A tryptophan set in a helix is the landmark of this site on the target, a bacterial SpoIIAA-like protein. Leucines and phenylalanines extend the hydrophobic surface around it, and the neighbouring loops offer backbone groups and arginines.

The target sequence is: MRIKDSVFYTDVLKELEYNFGSVYIFEGYVASEINSGITITWDEHAKQIVNDVTSFLNTDGSDLVYISNRINSYAVKPNDWLKFFTNSYSLKGYGVVANTKGSIMNTVIENLFFNKKIQRFNSLEAALQWAKDRVLVDI

The starting design, a helical minibinder of 80 residues, is: SEEKKKLKKAVREFLENGEGDEESKRAIKIVLLERKPYEAGDLLNKIFNAKSEKEEEKYMKKFAKLFKKTMKEFLKEEDN

Modelled complex:
């Protein structure tokens, strides 16, 4: 499901258009949709998104929830996963919408990488509702 | 270093019972991504691009194996 086709689209404060995808800014949360076949890097793509989002919201980004709506197959440059992880640790939450909600096979390691702060969803609207609710979980 | 000794203790505890505080769990994830950036990153991409739960489970299995191997190698490093 595209963000534009969801019931949450009316809550969008700002839509950022890039040649590699779109980013939708909400009150306290942000969602991205990356184009098919893109390899996302920290320096060429993510830094630009971070700068544009933080400039619009006039914040350092530390209190945001981020949703990656993976409606298209794309990759992160493998060596940049560390940069994404270390630069996202201050986020209030990180959600990934993918084709599956997660495996049941290895819950210990799965819980290391996916927990209350970092979650997987197979439904965009479930992820956006989670983000909205998590923004309200303060102090 | 004392910091590395503490991290090794956290790794042992996590491998034994899956437990640790959030700071320790963050540090353990960093160990994997620093030592096996290509392998871990490639598997993370395959997990997130999986088209079925069976396919995702296949790659999550490989990721768990890589993680455990990497942690065992880390525990054998000198504490410098």
């Amino acid at each position: 499901m595209r963000i534009k086709d969801s019931v949450f689209y009316t809550d969008v404060l700002k839509e950022l258009e890039y040649n590699f995808g779109s980013v939708y800014i909400f009150e306290g949360y942000v969602a991205s949709e990356i184009n098919s076949g893109i390899t996302i890097t920290w320096d060429e793509h993510a830094k630009q998104i971070v700068n544009d989002v933080t400039s619009f919201l006039n914040t350092d980004g530390s209190d945001l929830v981020y949703i990656s709506n993976r409606i298209n197959s794309y990759a992160v440059k493998p060596n940049d996963w560390l940069k994404f992880f270390t630069n996202s640790y201050s986020l209030k939450g990180y959600g990934v919408v993918a084709n599956t909600k997660g495996s049941i096979m290895n819950t210990v390691i799965e819980n290391l990488f996916f927990n209350k702060k970092i979650q997987r969803f197979n439904s965009l609207e479930a992820a956006l509702q989670w983000a909205k609710d998590r923004v309200l979980v303060d102090i | 270093s004392e910091e590395k000794k503490k991290l090794k203790k956290a790794v042992r505890e996590f491998l034994e019972n899956g437990e640790g505080d959030e700071e320790s769990k963050r540090a353990i994830k960093i160990v994997l991504l620093e030592r096996k950036p290509y392998e871990a990153g490639d598997l993370l991409n395959k997990i997130f691009n999986a088209k079925s739960e069976k396919e995702e489970e296949k790659y999550m299995k490989k990721f768990a194996k890589l993680f455990k191997k990497t942690m065992k190698e880390f525990l054998k490093e000198e504490d410098n």

Every structure and binding effect here is computed, not measured. Binder helices 2 and 3 lie against the target helix carrying that tryptophan, Trp81, while helix 4 reaches target Thr100, Ile109 and Arg120. Each candidate mutates the reference, meaning the best binder so far, and is compared with it.

We begin with R26L and F48D. Binder Arg26 rests on target Tyr89, and binder Phe48 sits among target Arg70, Trp81, Val96 and Phe114. The variant is predicted to be affinity-lowering and is set aside. Leu26 keeps the tyrosine contact, while Asp48 forms salt bridges with target Arg70 and Arg120 but leaves the hydrophobic group. The new charge pairs probably fail to repay the lost aromatic packing.

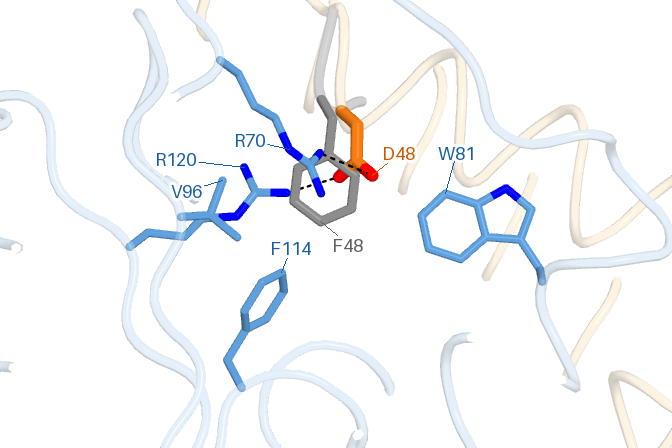
F48D, with the old side chain in gray, the new one in orange, and target Arg70, Trp81, Val96, Phe114 and Arg120 in blue. The close-ups each come from a single predicted structure, whose polar contacts are dashed; a bond that most other predictions lack is treated as absent in the text.

E56A and M60K alter helix 4. Binder Glu56 hydrogen-bonds to target Thr100 and pairs with Arg120, while binder Met60 only grazes the target. Predicted affinity stays about level, and the reference stands. Ala56 loses those polar bonds, and Lys60 meets target Ile109 near the like charge of Arg120. Added packing elsewhere, including binder Ile47 on Ile109, may offset the losses.

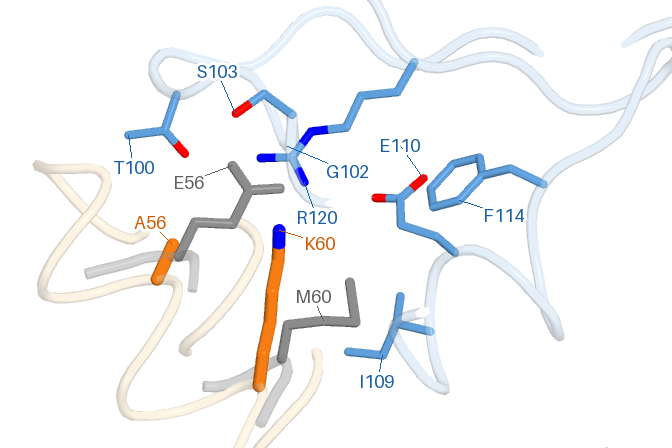
M60K and E56A near target Thr100, Ile109 and Arg120.

G41L and N45T change helix 3. The backbone of binder Gly41 hydrogen-bonds to target Trp81, and binder Asn45 bonds to both Trp81 and the backbone of target Val76. Computed affinity comes out far behind the reference, and no reliable bound arrangement emerges. Leucine may crowd the tryptophan, or threonine may fall short of the asparagine's partners.

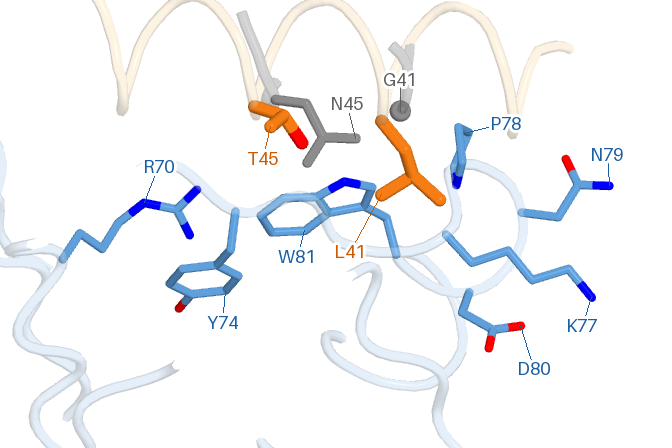
N45T and G41L laid onto the earlier design's pose, near target Pro78, Asn79 and Trp81.

The next candidate combines P37V with N45W. Binder Pro37 touches target Asn79, and binder Asn45, besides hydrogen-bonding, fits against target Ala75 and Trp81. The pair is predicted to be strongly affinity-lowering, and the binder cannot be placed with confidence. A bulky indole plausibly cannot substitute for a small amide here, though losing the proline may contribute.

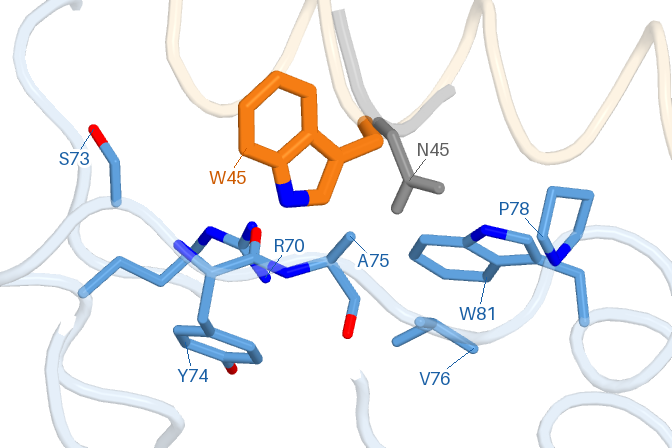
N45W laid onto the earlier design's pose, beside target Ala75, Val76 and Trp81.

G41L now comes with M60Y and K61Y. Binder Gly41 bonds to target Trp81, whereas binder Met60 and Lys61 merely brush the target, near Phe114 and Met105 respectively. Predicted affinity sinks far below the reference, again without a trustworthy complex. Both G41L candidates fare alike, which suggests that a close approach to Trp81 needs glycine, although neither isolates that mutation.

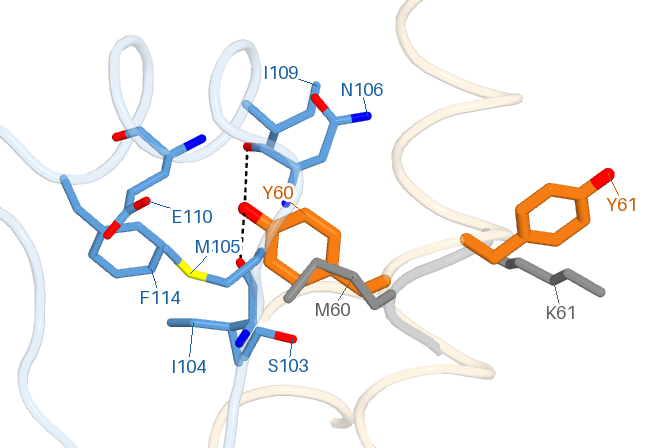
M60Y and K61Y near target Ser103, Met105, Ile109 and Phe114.

K51Q and E53D lie in a binder loop and the adjoining part of helix 4. Lys51 skims target Asn99, and Glu53 leans on target Thr100. Modelled affinity comes out ahead, and this candidate becomes the reference. Gln51 makes only glancing contacts, but Asp53 hydrogen-bonds to the backbone of target Lys101 and Gly102. The shorter side chain probably holds its carboxylate where this loop's backbone amides can reach it.

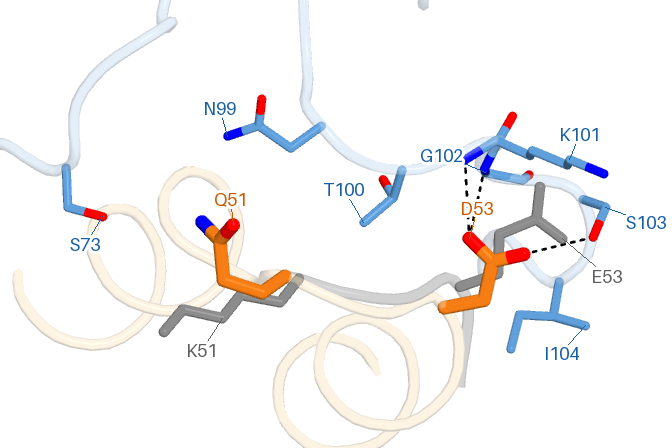
E53D and K51Q beside target Asn99, Thr100, Lys101 and Gly102.

N45Y and E56W put aromatics in place of binder Asn45, which bonds to target Val76 and Trp81, and binder Glu56, which bonds to target Thr100 and Arg120. The variant is predicted to be strongly affinity-lowering. With no dependable complex to inspect, we can only infer that the rings fit poorly where smaller polar groups sit.

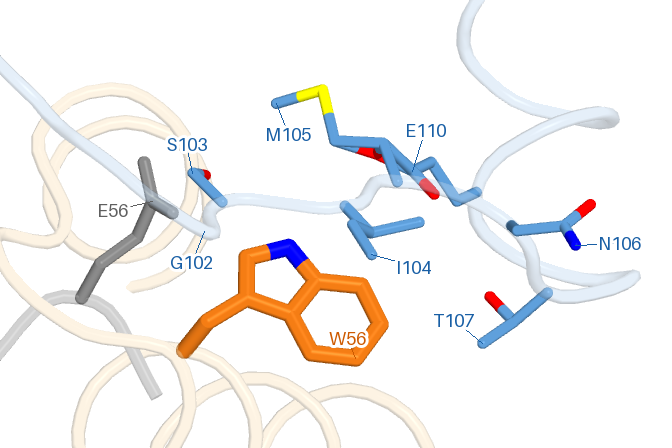
E56W near target Gly102, Ser103, Ile104 and Met105.

F48V, E56Y and M60K come together. In the reference, Phe48 contacts target Arg70, Trp81 and Val96, Glu56 holds target Thr100 and Arg120, and Met60 grazes target Ile109. Expected affinity falls far below the reference. Val48 reaches only Arg70, Tyr56 trades its polar bonds for packing, and Lys60 pairs with target Glu110. As with F48D, leaving Trp81 and Val96 is a likely cost, so hydrophobicity without reach seems insufficient.

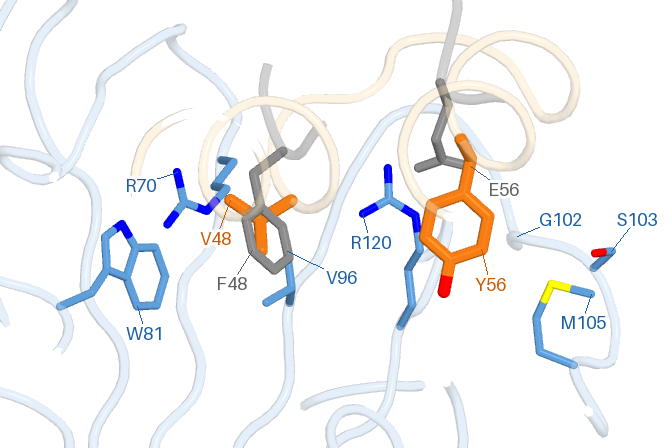
E56Y and F48V with target Arg70, Trp81, Val96 and Arg120.

D53E and E56K replace the binder aspartate that grips the backbone of target Lys101 and Gly102 and the glutamate paired with target Arg120. Computed affinity comes out far behind. Glu53 keeps the Lys101 bond but loses Gly102, and Lys56 brings positive charge near Arg120. Since alanine at 56 is tolerated alongside M60K, repulsion and a looser hold on the loop are likelier causes than the missing salt bridge alone.

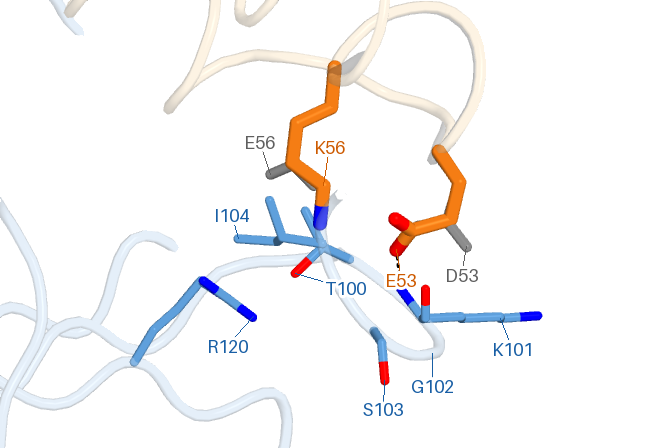
E56K and D53E with target Thr100, Lys101, Gly102 and Arg120.

K25A, N45S and K46S each shorten a binder side chain. Lys25 contacts target Asn111 and Leu112, Asn45 bridges target Val76 and Trp81, and Lys46 has no steady partner. The combination is predicted to be strongly affinity-lowering, leaving the binding geometry uncertain. Serine is polar but may be too short to span the asparagine's partners, though the lysines could also matter.

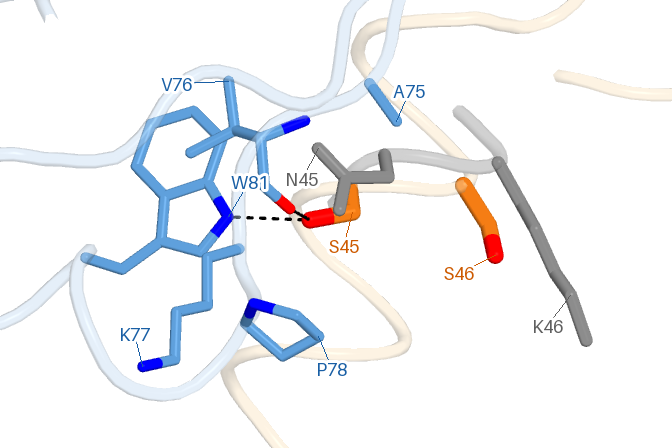
N45S and K46S near target Ala75, Val76 and Trp81.

R26F, I30T and D42L all face the target helix bearing Trp81. Binder Arg26 lies on target Phe85 and Tyr89, binder Ile30 lies on Leu82 and Phe85, and binder Asp42 hardly reaches Pro78. Predicted affinity rises above the reference, and all three mutations carry forward. Phe26 rests against target Thr86 and Tyr89, Leu42 covers Pro78, and Thr30 only grazes Leu82. Replacing charges with nonpolar surface plausibly suits this helix, but no single mutation can take the credit.

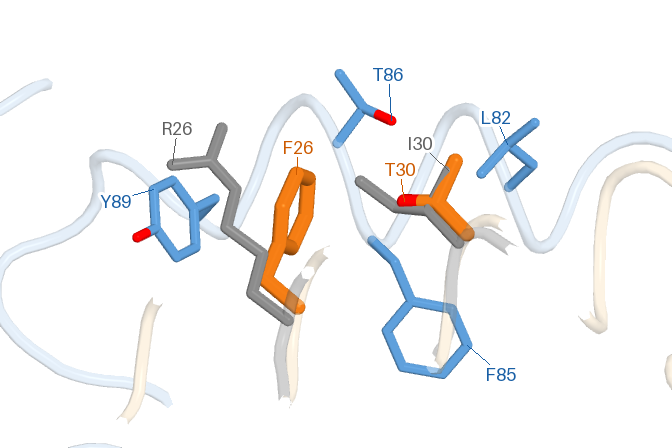
R26F and I30T against target Leu82, Phe85, Thr86 and Tyr89.

L44K accompanies E56A. Binder Leu44 nestles against target Trp81 and Phe85, while binder Glu56 bonds to Thr100 and Arg120. Modelled affinity comes out far behind the reference, with no reliable placement of the binder. Because E56A is tolerated in an earlier pairing, suspicion falls on Lys44: burying a charge among aromatic rings means stripping away its water.

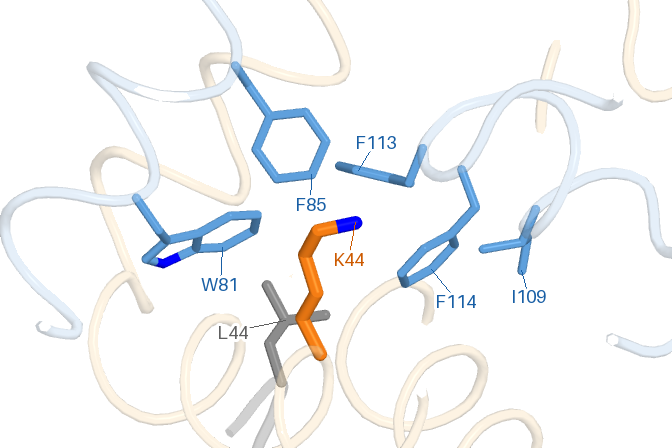
L44K among target Trp81, Phe85 and Phe113.

K5R and K29M replace binder lysines. Lys5, in helix 1, has no steady target contact, and Lys29, in helix 2, lies on target Leu112 and Phe113. The variant is predicted to be affinity-enhancing and becomes the reference. Arg5 remains without a partner, while Met29 keeps the lysine's contacts and adds target Phe85. Methionine probably helps by offering similar flexible reach without a charge.

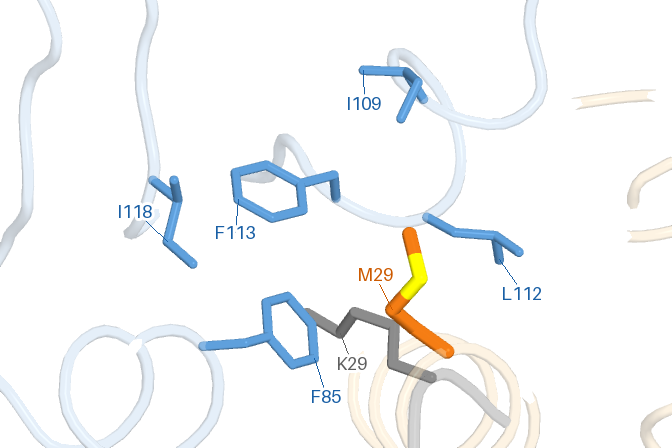
K29M beside target Phe85, Leu112 and Phe113.

T30M, L33M and L44T concern the same patch. Binder Thr30 now touches target Leu82 and Phe85, binder Leu33 touches those and Trp81, and binder Leu44 touches Trp81 and Phe113. Expected affinity sinks below the reference. Met30 retains only Phe85, Met33 keeps its partners, and Thr44 still meets the aromatics. The contacts explain little, though a small polar threonine may fill the space less well.

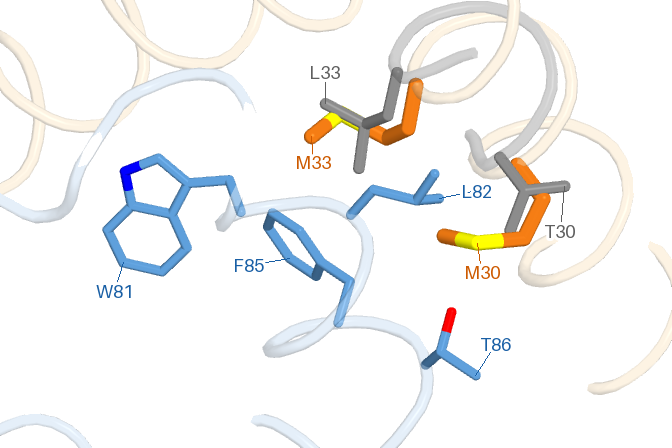
L33M and T30M against target Trp81, Leu82 and Phe85.

N45W and E56H revisit binder Asn45, bonded to target Val76 and Trp81, and binder Glu56, bonded to target Thr100 and Arg120. Computed affinity comes out far behind. Trp45 touches only target Ala75, and His56 has a hydrogen bond to Arg120 in place of the salt bridge. This supports the inference that extra bulk cannot replace the asparagine's bonds.

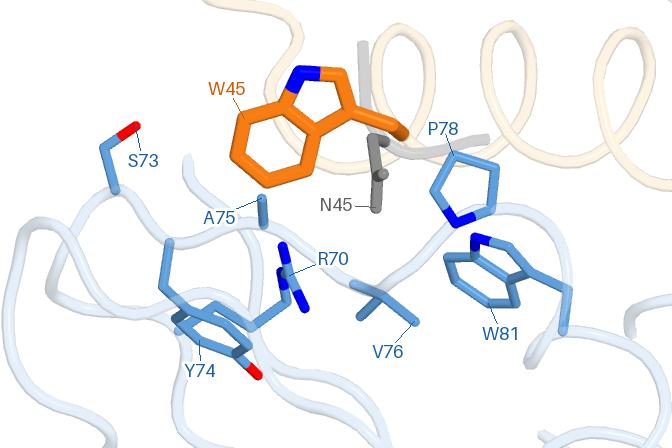
N45W near target Ala75, Val76 and Trp81.

Y38S and E57A trim binder Tyr38, which lies on target Pro78, and binder Glu57, which lies on target Ile104. The variant is predicted to be roughly affinity-preserving and is not adopted. Ser38 hydrogen-bonds to target Asn79, and Ala57 still reaches Ile104. New polar bonding may balance the loss of the ring.

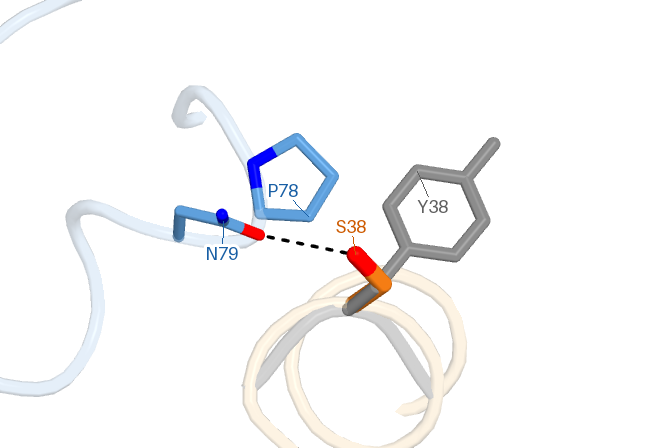
Y38S beside target Pro78 and Asn79.

F26R and L42V change binder Phe26, now against target Phe85, Thr86 and Tyr89, and binder Leu42, against target Pro78. Predicted affinity stays about level, so the reference remains. Arg26 keeps Phe85 and Tyr89, and Val42 keeps Pro78. Arginine's long chain and flat tip can also lie against rings, which cautions against crediting the earlier gain to Phe26 alone.

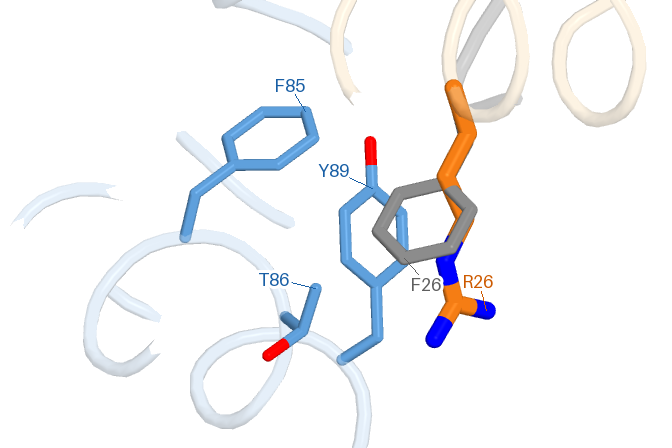
F26R against target Phe85, Thr86 and Tyr89.

L33F and A64E enlarge binder Leu33, seated among target Trp81, Leu82 and Phe85, and binder Ala64, which touches target Val108. Modelled affinity comes out behind the reference. Phe33 exchanges Phe85 for target Phe113, and Glu64 stays against Val108. The ring may disturb a close fit, or the carboxylate may be poorly suited to its nonpolar neighbour.

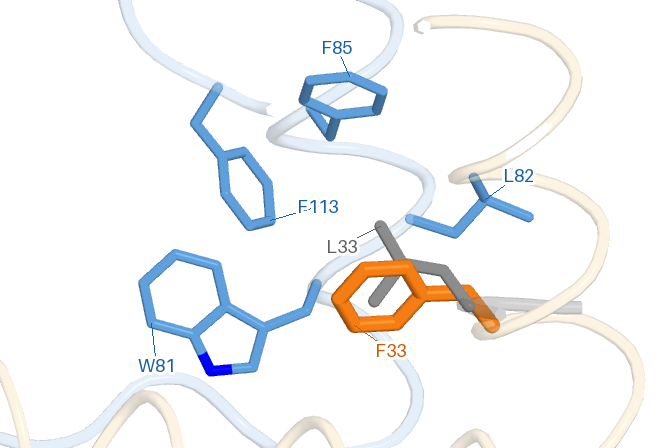
L33F among target Trp81, Leu82, Phe85 and Phe113.

N45I and M60N replace binder Asn45, the partner of target Val76 and Trp81, and binder Met60, now lying across target Ile104, Thr107 and Ile109. Predicted affinity drops below the reference. Ile45 contacts target Ala75, Pro78 and Trp81 without hydrogen bonds, and Asn60 retains only Thr107. Lost bonding at 45 and lost hydrophobic contact at 60 may both contribute.

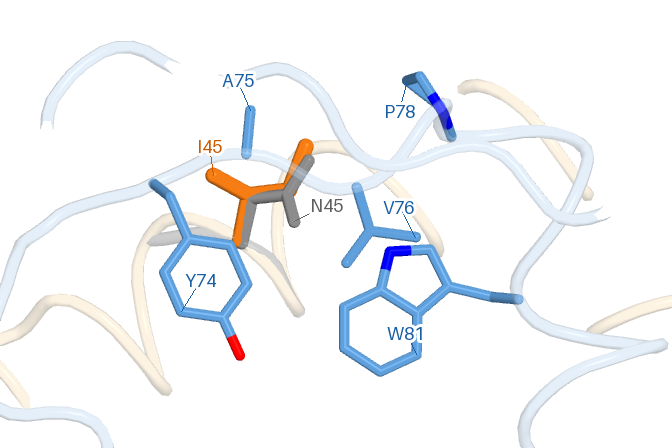
N45I near target Ala75, Val76, Pro78 and Trp81.

The best design is therefore the reference established by K5R and K29M, which also carries R26F, I30T, D42L, K51Q and E53D. It is predicted to bind far better than the start, and its interface is modelled with confidence.

Its sequence is: SEEKRKLKKAVREFLENGEGDEESKFAIMTVLLERKPYEAGLLLNKIFNAQSDKEEEKYMKKFAKLFKKTMKEFLKEEDN

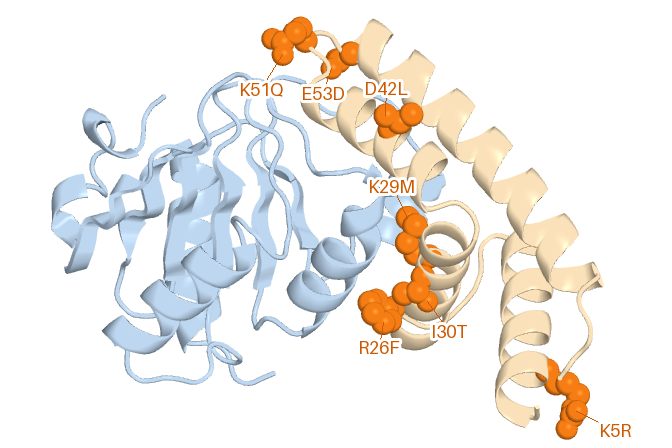
The final complex, with the target in pale blue, the binder in pale orange, and side chains that differ from the start as orange spheres.

The predictions favor a binder that surrounds target Trp81 with hydrophobic packing and well-placed hydrogen bonds, though each position's role is inferred from combined mutations. On binder helix 3, that means glycine at 41, leucine at 44, a large aromatic at 48, and asparagine at 45 to link Trp81 with the target's Val76 backbone. On helix 2, they favor methionine at 29 and leucine at 33 over the patch formed by target Leu82, Phe85, Leu112 and Phe113. On helix 4, they favor a short acidic side chain at 53 for the target's Lys101 loop, while glutamate at 56 suits target Arg120 without appearing indispensable.

Binder positions 26, 38 and 57 allow some variety, and either leucine or valine at 42 can cover target Pro78. The changes to avoid, by these predictions, are replacing Asn45, adding bulk at 41, shrinking Phe48, putting a charge or polar group at 44, and turning position 56 positive or aromatic.